Scientist: The target is a DUF1456 family protein from Pasteurellaceae, possibly one domain of it: MIKLLDFMDNNDTFQHLLYLTGFVKDNERLIKLLEEKGFSVTKANIKSWRRKSGKPNSRPVPSRILYALFELLFAQKNQNPDFFEYPKETKNSEQ

The starting binder is a nanobody, numbered sequentially along its chain: EVQLVESGGGLVQAGGSLRLSCVASGIRVDEFEMAWYRQPPGNERDWVATIFDDDLYYADSVKGRFTVSRDNAKNTLYLQMNSLEPEDTATYYCWDRLFNIWGQGTLVTVSS

A model of the two together, with the target as the first chain:
């Protein structure tokens, strides 16, 4: 049985955002974008934040990093409305 | 759809070896934390081993006997189990942290 608390922390949120954005495979681009916002972030930091909380080599992701990541996503969406789309109905594939 | 499918379980004599496989679809085995758990008959699931990037973690009860590994080309996670003991009898599950998904499990029975 999995406890609810295992799903409800900032490290879980961070890894889900890395999955949705594709940054898990491009940490260098993420680091560069965060540096442009004034954050000094290393690959070791990102790895520790991807690790499940309470486990060896885990560090909690700072909330300010999460906020910066959301700001990056909103900026991208404002410039490209197709950056993130809600699921479409299957009827479009039939036309 | 995300799926994890375990295989390789069976009946083995104490001291023997088995290799379990977990084939993933819908996720990559090399991107996020994955683990093996086991559930002995009538008991709760216990953590066995975790793989995260190149880091490997093991429960004390299996250190030195079990090895977790993966084949990224086949998108498959493995558990090599050596020097098996009757206390290793359990249903073994592959687990994915990203979606919190479990496979259906594969039964390992170790006879004395």
């Amino acid at each position: 049985m999995i406890k609810l608390l295992d799903f409800m922390d900032n490290n879980d949120t961070f890894q889900h955002l890395l999955y949705l954005t594709g940054f898990v495979k491009d940490n260098e681009r993420l680091i560069k974008l965060l540096e442009e916002k004034g954050f000094s972030v290393t690959k070791a930091n990102i790895k520790s934040w991807r690790r499940k909380s309470g486990k060896p080599n885990s560090r909690p992701v700072p909330s300010r990093i999460l906020y910066a990541l959301f700001e990056l996503l909103f900026a991208q969406k404002n410039q490209n409305p197709d950056f993130f789309e809600y699921p479409k109905e299957t009827k479009n594939s039939e036309q | 759809e995300v799926q994890l499918v375990e295989s390789g379980g069976g009946l083995v004599q104490a001291g023997g070896s088995l290799r379990l496989s977990c084939v993933a679809s819908g996720i990559r085995v090399d991107e996020f934390e994955m683990a093996w758990y086991r559930q002995p008959p009538g008991n709760e699931r216990d953590w066995v081993a975790t793989i995260f990037d190149d880091d490997l973690y093991y429960a004390d009860s299996v250190k030195g006997r079990f090895t977790v590994s993966r084949d990224n080309a086949k998108n498959t996670l493995y558990l090599q189990m050596n020097s098996l003991e009757p206390e290793d009898t359990a249903t073994y599950y592959c687990w994915d942290r990203l979606f919190n998904i479990w496979g259906q499990g594969t039964l390992v029975t170790v006879s004395s």

How does it sit?

Colleague: The structures and binding changes here are all computed, not measured. The binder's acidic D30, E31, E33, D53 and D55 pair with the target's basic K25, K47, R50 and R51. Binder F32, L98 and F99 cover a helical patch formed by target Q15, H16, Y19 and V24, while binder R97 reaches target D12.

Scientist: What does F52E do in CDR2?

Colleague: It is expected to hurt badly. The phenylalanine lies against target K47, R50 and R51, and with glutamate the model cannot place the binder reliably. Lysine and arginine have long hydrocarbon stems, so this spot probably needs nonpolar contact more than an opposite charge.

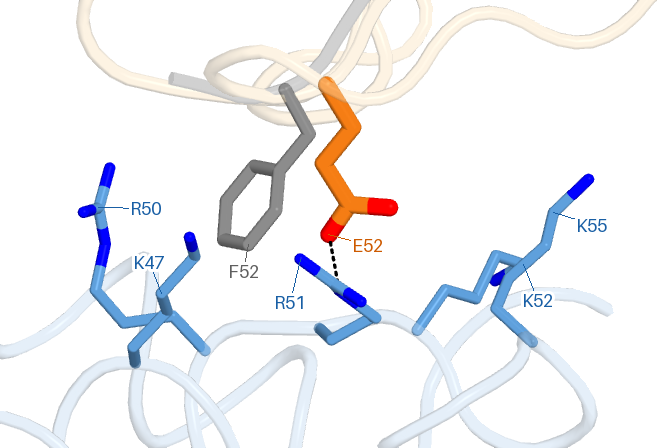
F52E beside target K47, R50 and R51, with the old side chain gray, the new one orange and target residues blue. Throughout, dashed lines are the polar contacts of just the one model drawn; the discussion ignores those that don't recur across predictions.

Scientist: And L98E, in CDR3?

Colleague: That is also expected to hurt severely. The leucine nestles against target Q15, H16 and Y19, and its backbone hydrogen-bonds to H16. Glutamate leaves the binding arrangement uncertain, perhaps because burying a charge there is costly.

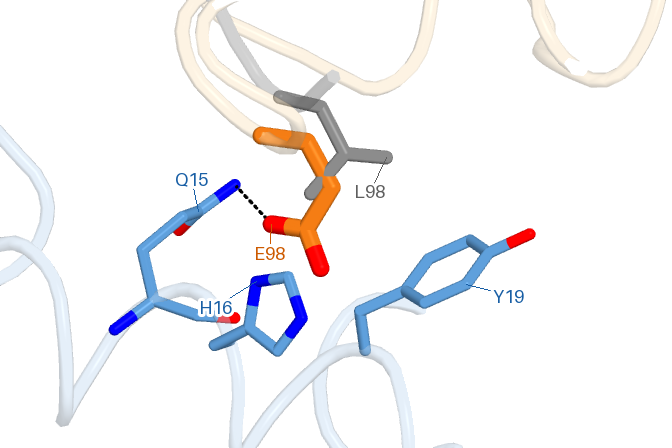
L98E with target Q15, H16 and Y19.

Scientist: What about R97Q next door?

Colleague: It is expected to hurt. The arginine forms a salt bridge with target D12, touches Q15 and K52, and hydrogen-bonds to the R50 backbone. Glutamine offers only hydrogen bonds to D12 and Q15. The binder shifts, and its E33 loses a hydrogen bond to the target's K52 backbone.

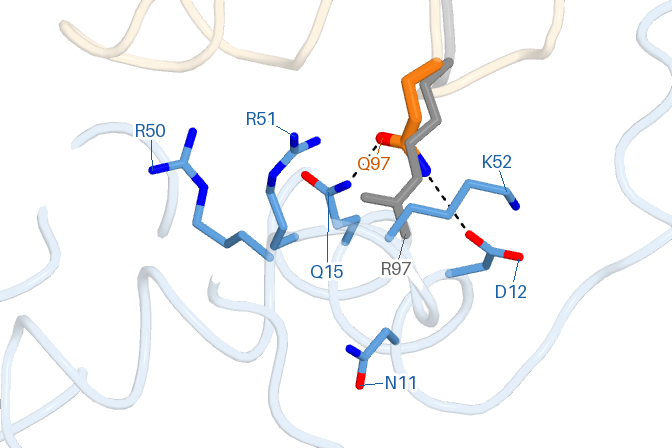
R97Q among target D12, Q15, R50 and K52.

Scientist: How does D30A fare in CDR1?

Colleague: This swap is expected to hurt too. The salt bridge to target K25 disappears, and alanine makes no lasting contact. Binder E31 and F32 also lose touch with target V24, suggesting that the aspartate helps position the loop.

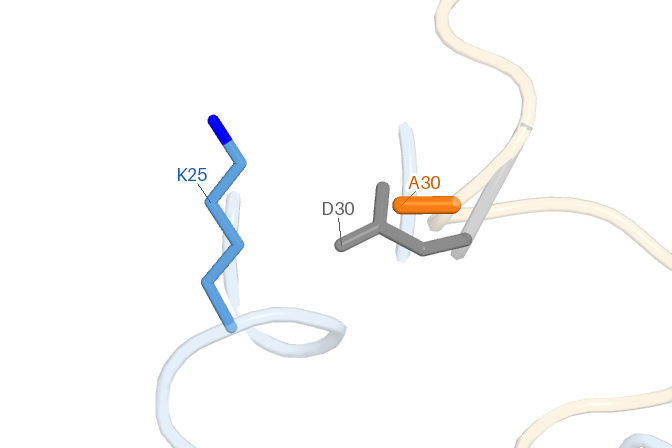
D30A near target K25.

Scientist: And D55N, in CDR2?

Colleague: We expect it to hurt. The aspartate pairs with target K47, while the asparagine version has no dependable modelled placement. The side chains are similar in shape, so the missing charge is the likely cause.

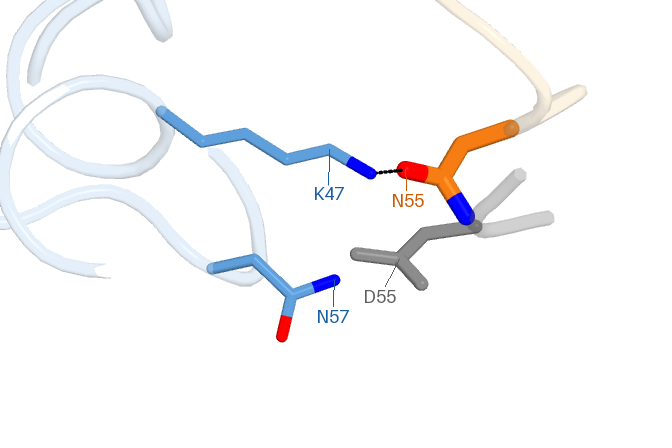
D55N with target K47 and N57.

Scientist: What happens with R97Y?

Colleague: It is expected to help, and becomes the best design so far. Tyrosine gives up the salt bridge but hydrogen-bonds to both the side chain and backbone of target D12, and rests against D12, Q15 and K52. It also removes a positive charge close to target K52. Relieving that repulsion while keeping a broad contact may explain the gain, since glutamine removes the charge without benefit.

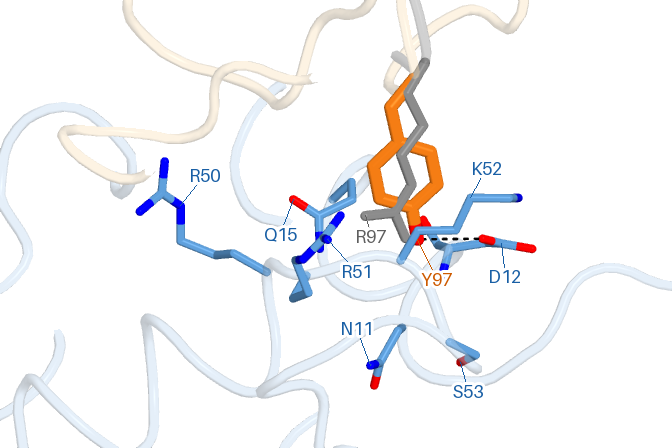
R97Y among target D12, Q15, R50 and K52.

Scientist: With Y97 in place, what does W95Q do in CDR3?

Colleague: It is expected to hurt. The tryptophan only grazes target K52, and glutamine holds no stable contact. Binder Y97 also loses its packing against target D12 and its bond to that backbone, so the tryptophan may support the tyrosine's position.

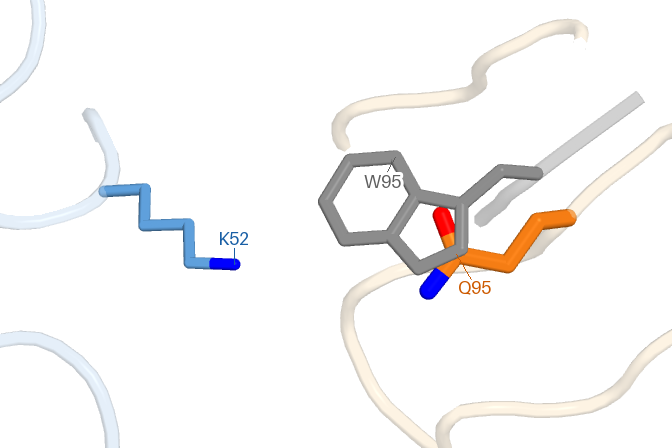
W95Q near target K52.

Scientist: And E31L, back in CDR1?

Colleague: Binding is expected to stay about the same, so E31 remains. Either residue leans on target V24 and K25 and hydrogen-bonds through its backbone to target R50. Those contacts apparently do not need a charge.

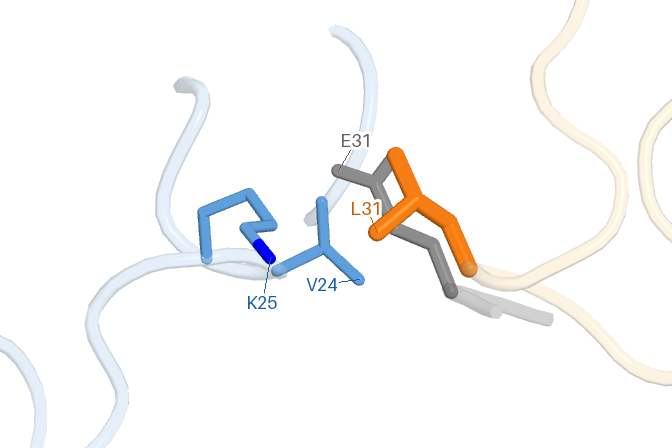
E31L with target V24 and K25.

Scientist: What about Y57G, in CDR2?

Colleague: Expect that to hurt greatly. The tyrosine lies against target R51 and P56 and hydrogen-bonds to target N57. Glycine has no side chain to do this, and binder E33 stops nestling against R51 as well. Added backbone flexibility could contribute.

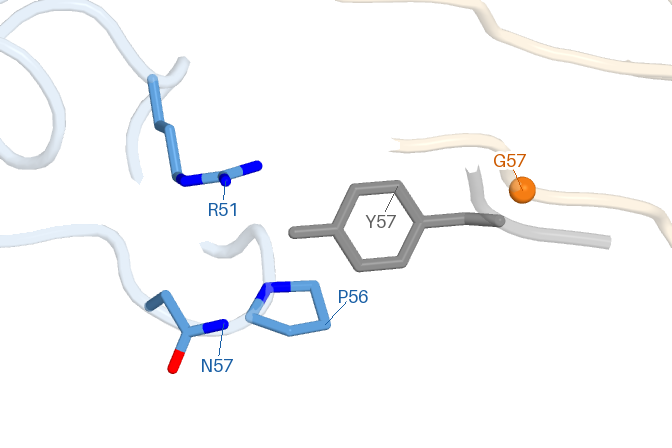
Y57G beside target R51, P56 and N57.

Scientist: How does F52L compare?

Colleague: It is expected to help, making R97Y+F52L the best design so far. Leucine keeps the contacts with target K47, R50 and R51, and binder F32 now also reaches target L18. A smaller nonpolar side chain may let the surfaces settle together more closely.

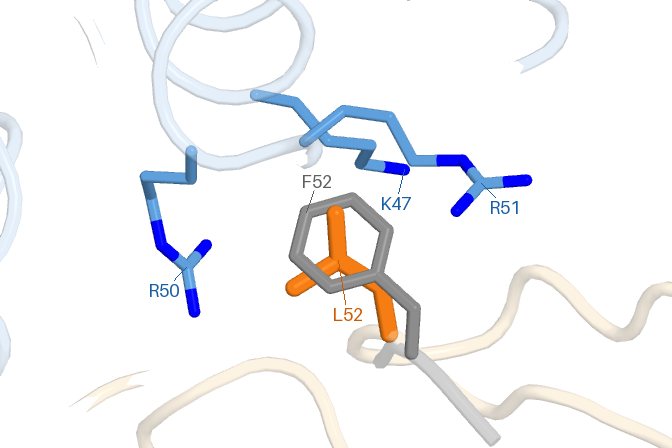
F52L against target K47, R50 and R51.

Scientist: From there, L52D?

Colleague: That swap is expected to hurt heavily. Leucine's contact with target K47, R50 and R51 gives way to an uncertain placement of the binder. As with glutamate, an acid seems a poor substitute for nonpolar surface, even among positive residues.

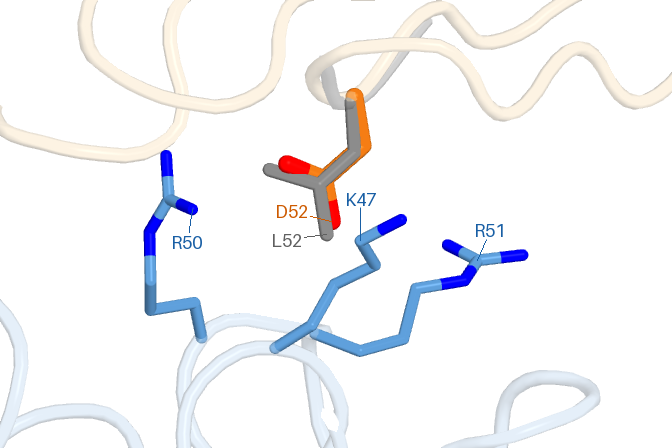
L52D, laid onto the earlier design's pose, with target K47, R50 and R51.

Scientist: What does E33D do in CDR1?

Colleague: It is expected to hurt a great deal. The glutamate lies along target R51, forms a salt bridge with it, and hydrogen-bonds to the target's K52 backbone. With aspartate, no reliable arrangement emerges. The charge is unchanged, so the shorter reach is probably responsible.

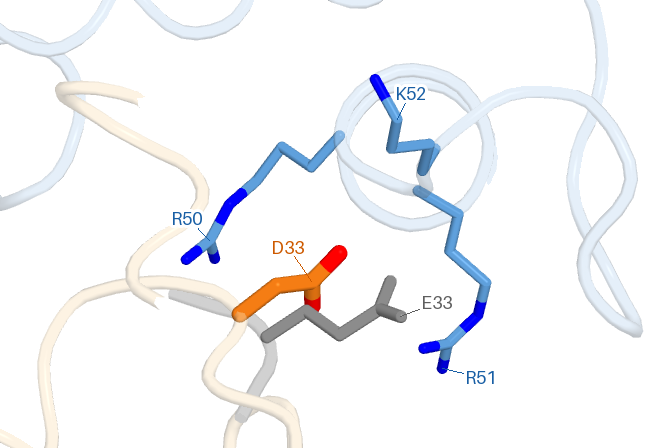
E33D near target R50, R51 and K52.

Scientist: And Y97S?

Colleague: Serine is expected to hurt. It hydrogen-bonds to target Q15 but loses the tyrosine's bonds to D12 and its packing against D12, Q15 and K52. It is presumably too small to span this site.

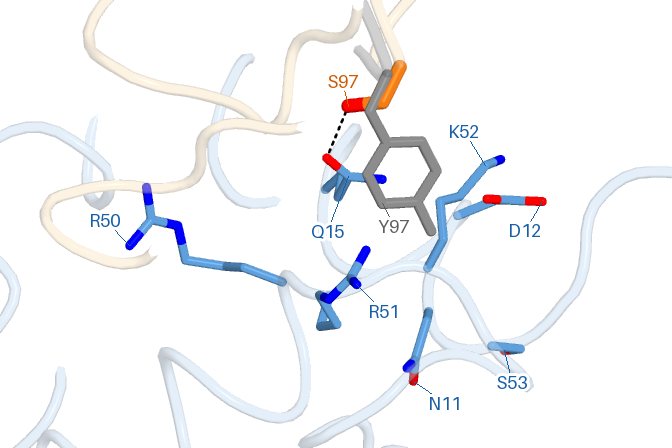
Y97S among target D12, Q15 and K52.

Scientist: What about F32N, in CDR1?

Colleague: The design is expected to be hurt badly. Phenylalanine fits against target Q15, L18, Y19 and V24, whereas asparagine merely brushes Q15 and R50. Binder W95 also loses its contact with target K52. A small polar residue seems unable to fill this largely nonpolar patch.

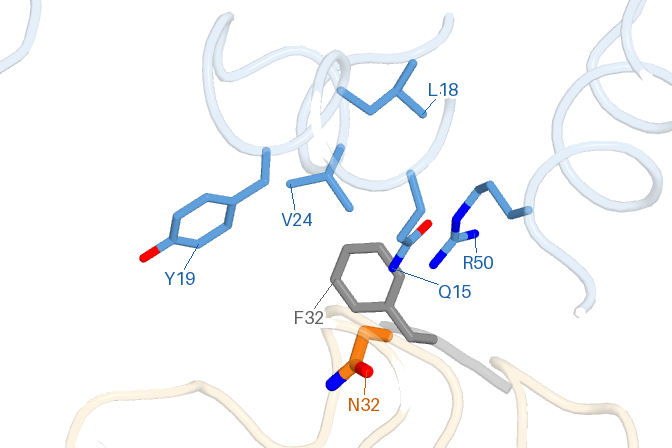
F32N with target Q15, L18, Y19, V24 and R50.

Scientist: And F32W?

Colleague: It is expected to hurt sharply. Tryptophan touches the same target residues as phenylalanine, Q15, L18, Y19 and V24, so the contacts do not explain the result. The larger ring may fit awkwardly.

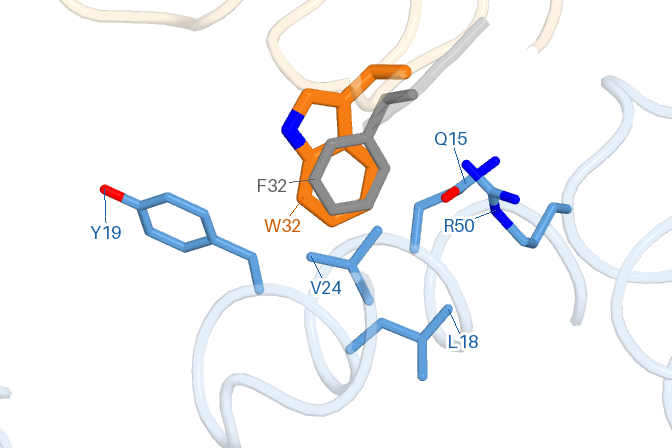
F32W with target Q15, L18, Y19 and V24.

Scientist: How about F32L?

Colleague: This too is expected to hurt a lot. Leucine keeps the contact with target Y19 but loses Q15, L18 and V24. Being nonpolar is apparently not enough without phenylalanine's size and shape.

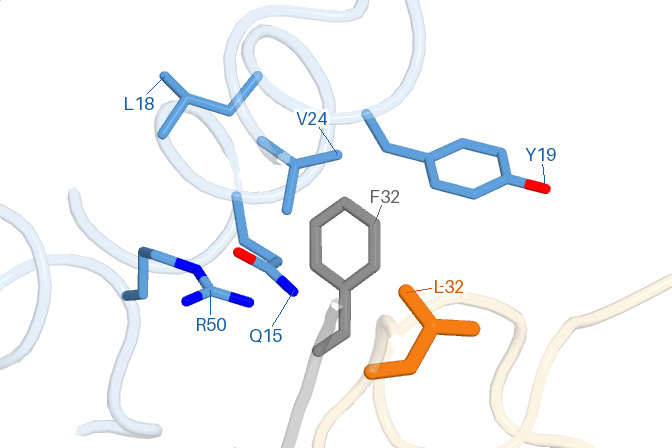
F32L with target Q15, L18, Y19 and V24.

Scientist: Which design is best overall?

Colleague: R97Y+F52L, predicted to bind far better than the start, with a confidently modelled interface: EVQLVESGGGLVQAGGSLRLSCVASGIRVDEFEMAWYRQPPGNERDWVATILDDDLYYADSVKGRFTVSRDNAKNTLYLQMNSLEPEDTATYYCWDYLFNIWGQGTLVTVSS

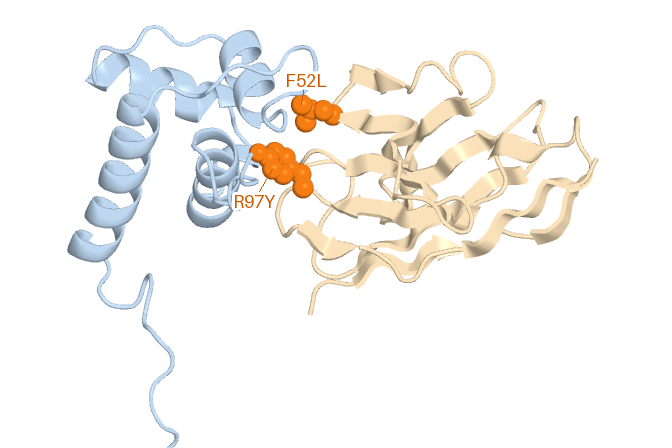
The final complex, with the target pale blue, the binder pale orange and the changed side chains L52 and Y97 as orange spheres.

Scientist: What does this target want from a binder?

Colleague: The predictions favor well-fitted nonpolar side chains alongside precisely placed acids. On the helical patch, they favor phenylalanine at binder position 32 and leucine at 98. Tyrosine at 97 suits target D12, Q15 and K52, probably supported by binder W95.

On the basic face, they favor leucine at binder position 52, tyrosine at 57, a full-length glutamate at 33 for target R51, and a negative charge at 55 for target K47. Binder D30 is preferred over alanine, though its salt bridge is not seen in the final model, while position 31 accepts glutamate or leucine.

The predictions argue against acids at binder positions 52 and 98, a shorter acid at 33, smaller side chains at 57, 95 and 97, and either shrinking or enlarging F32.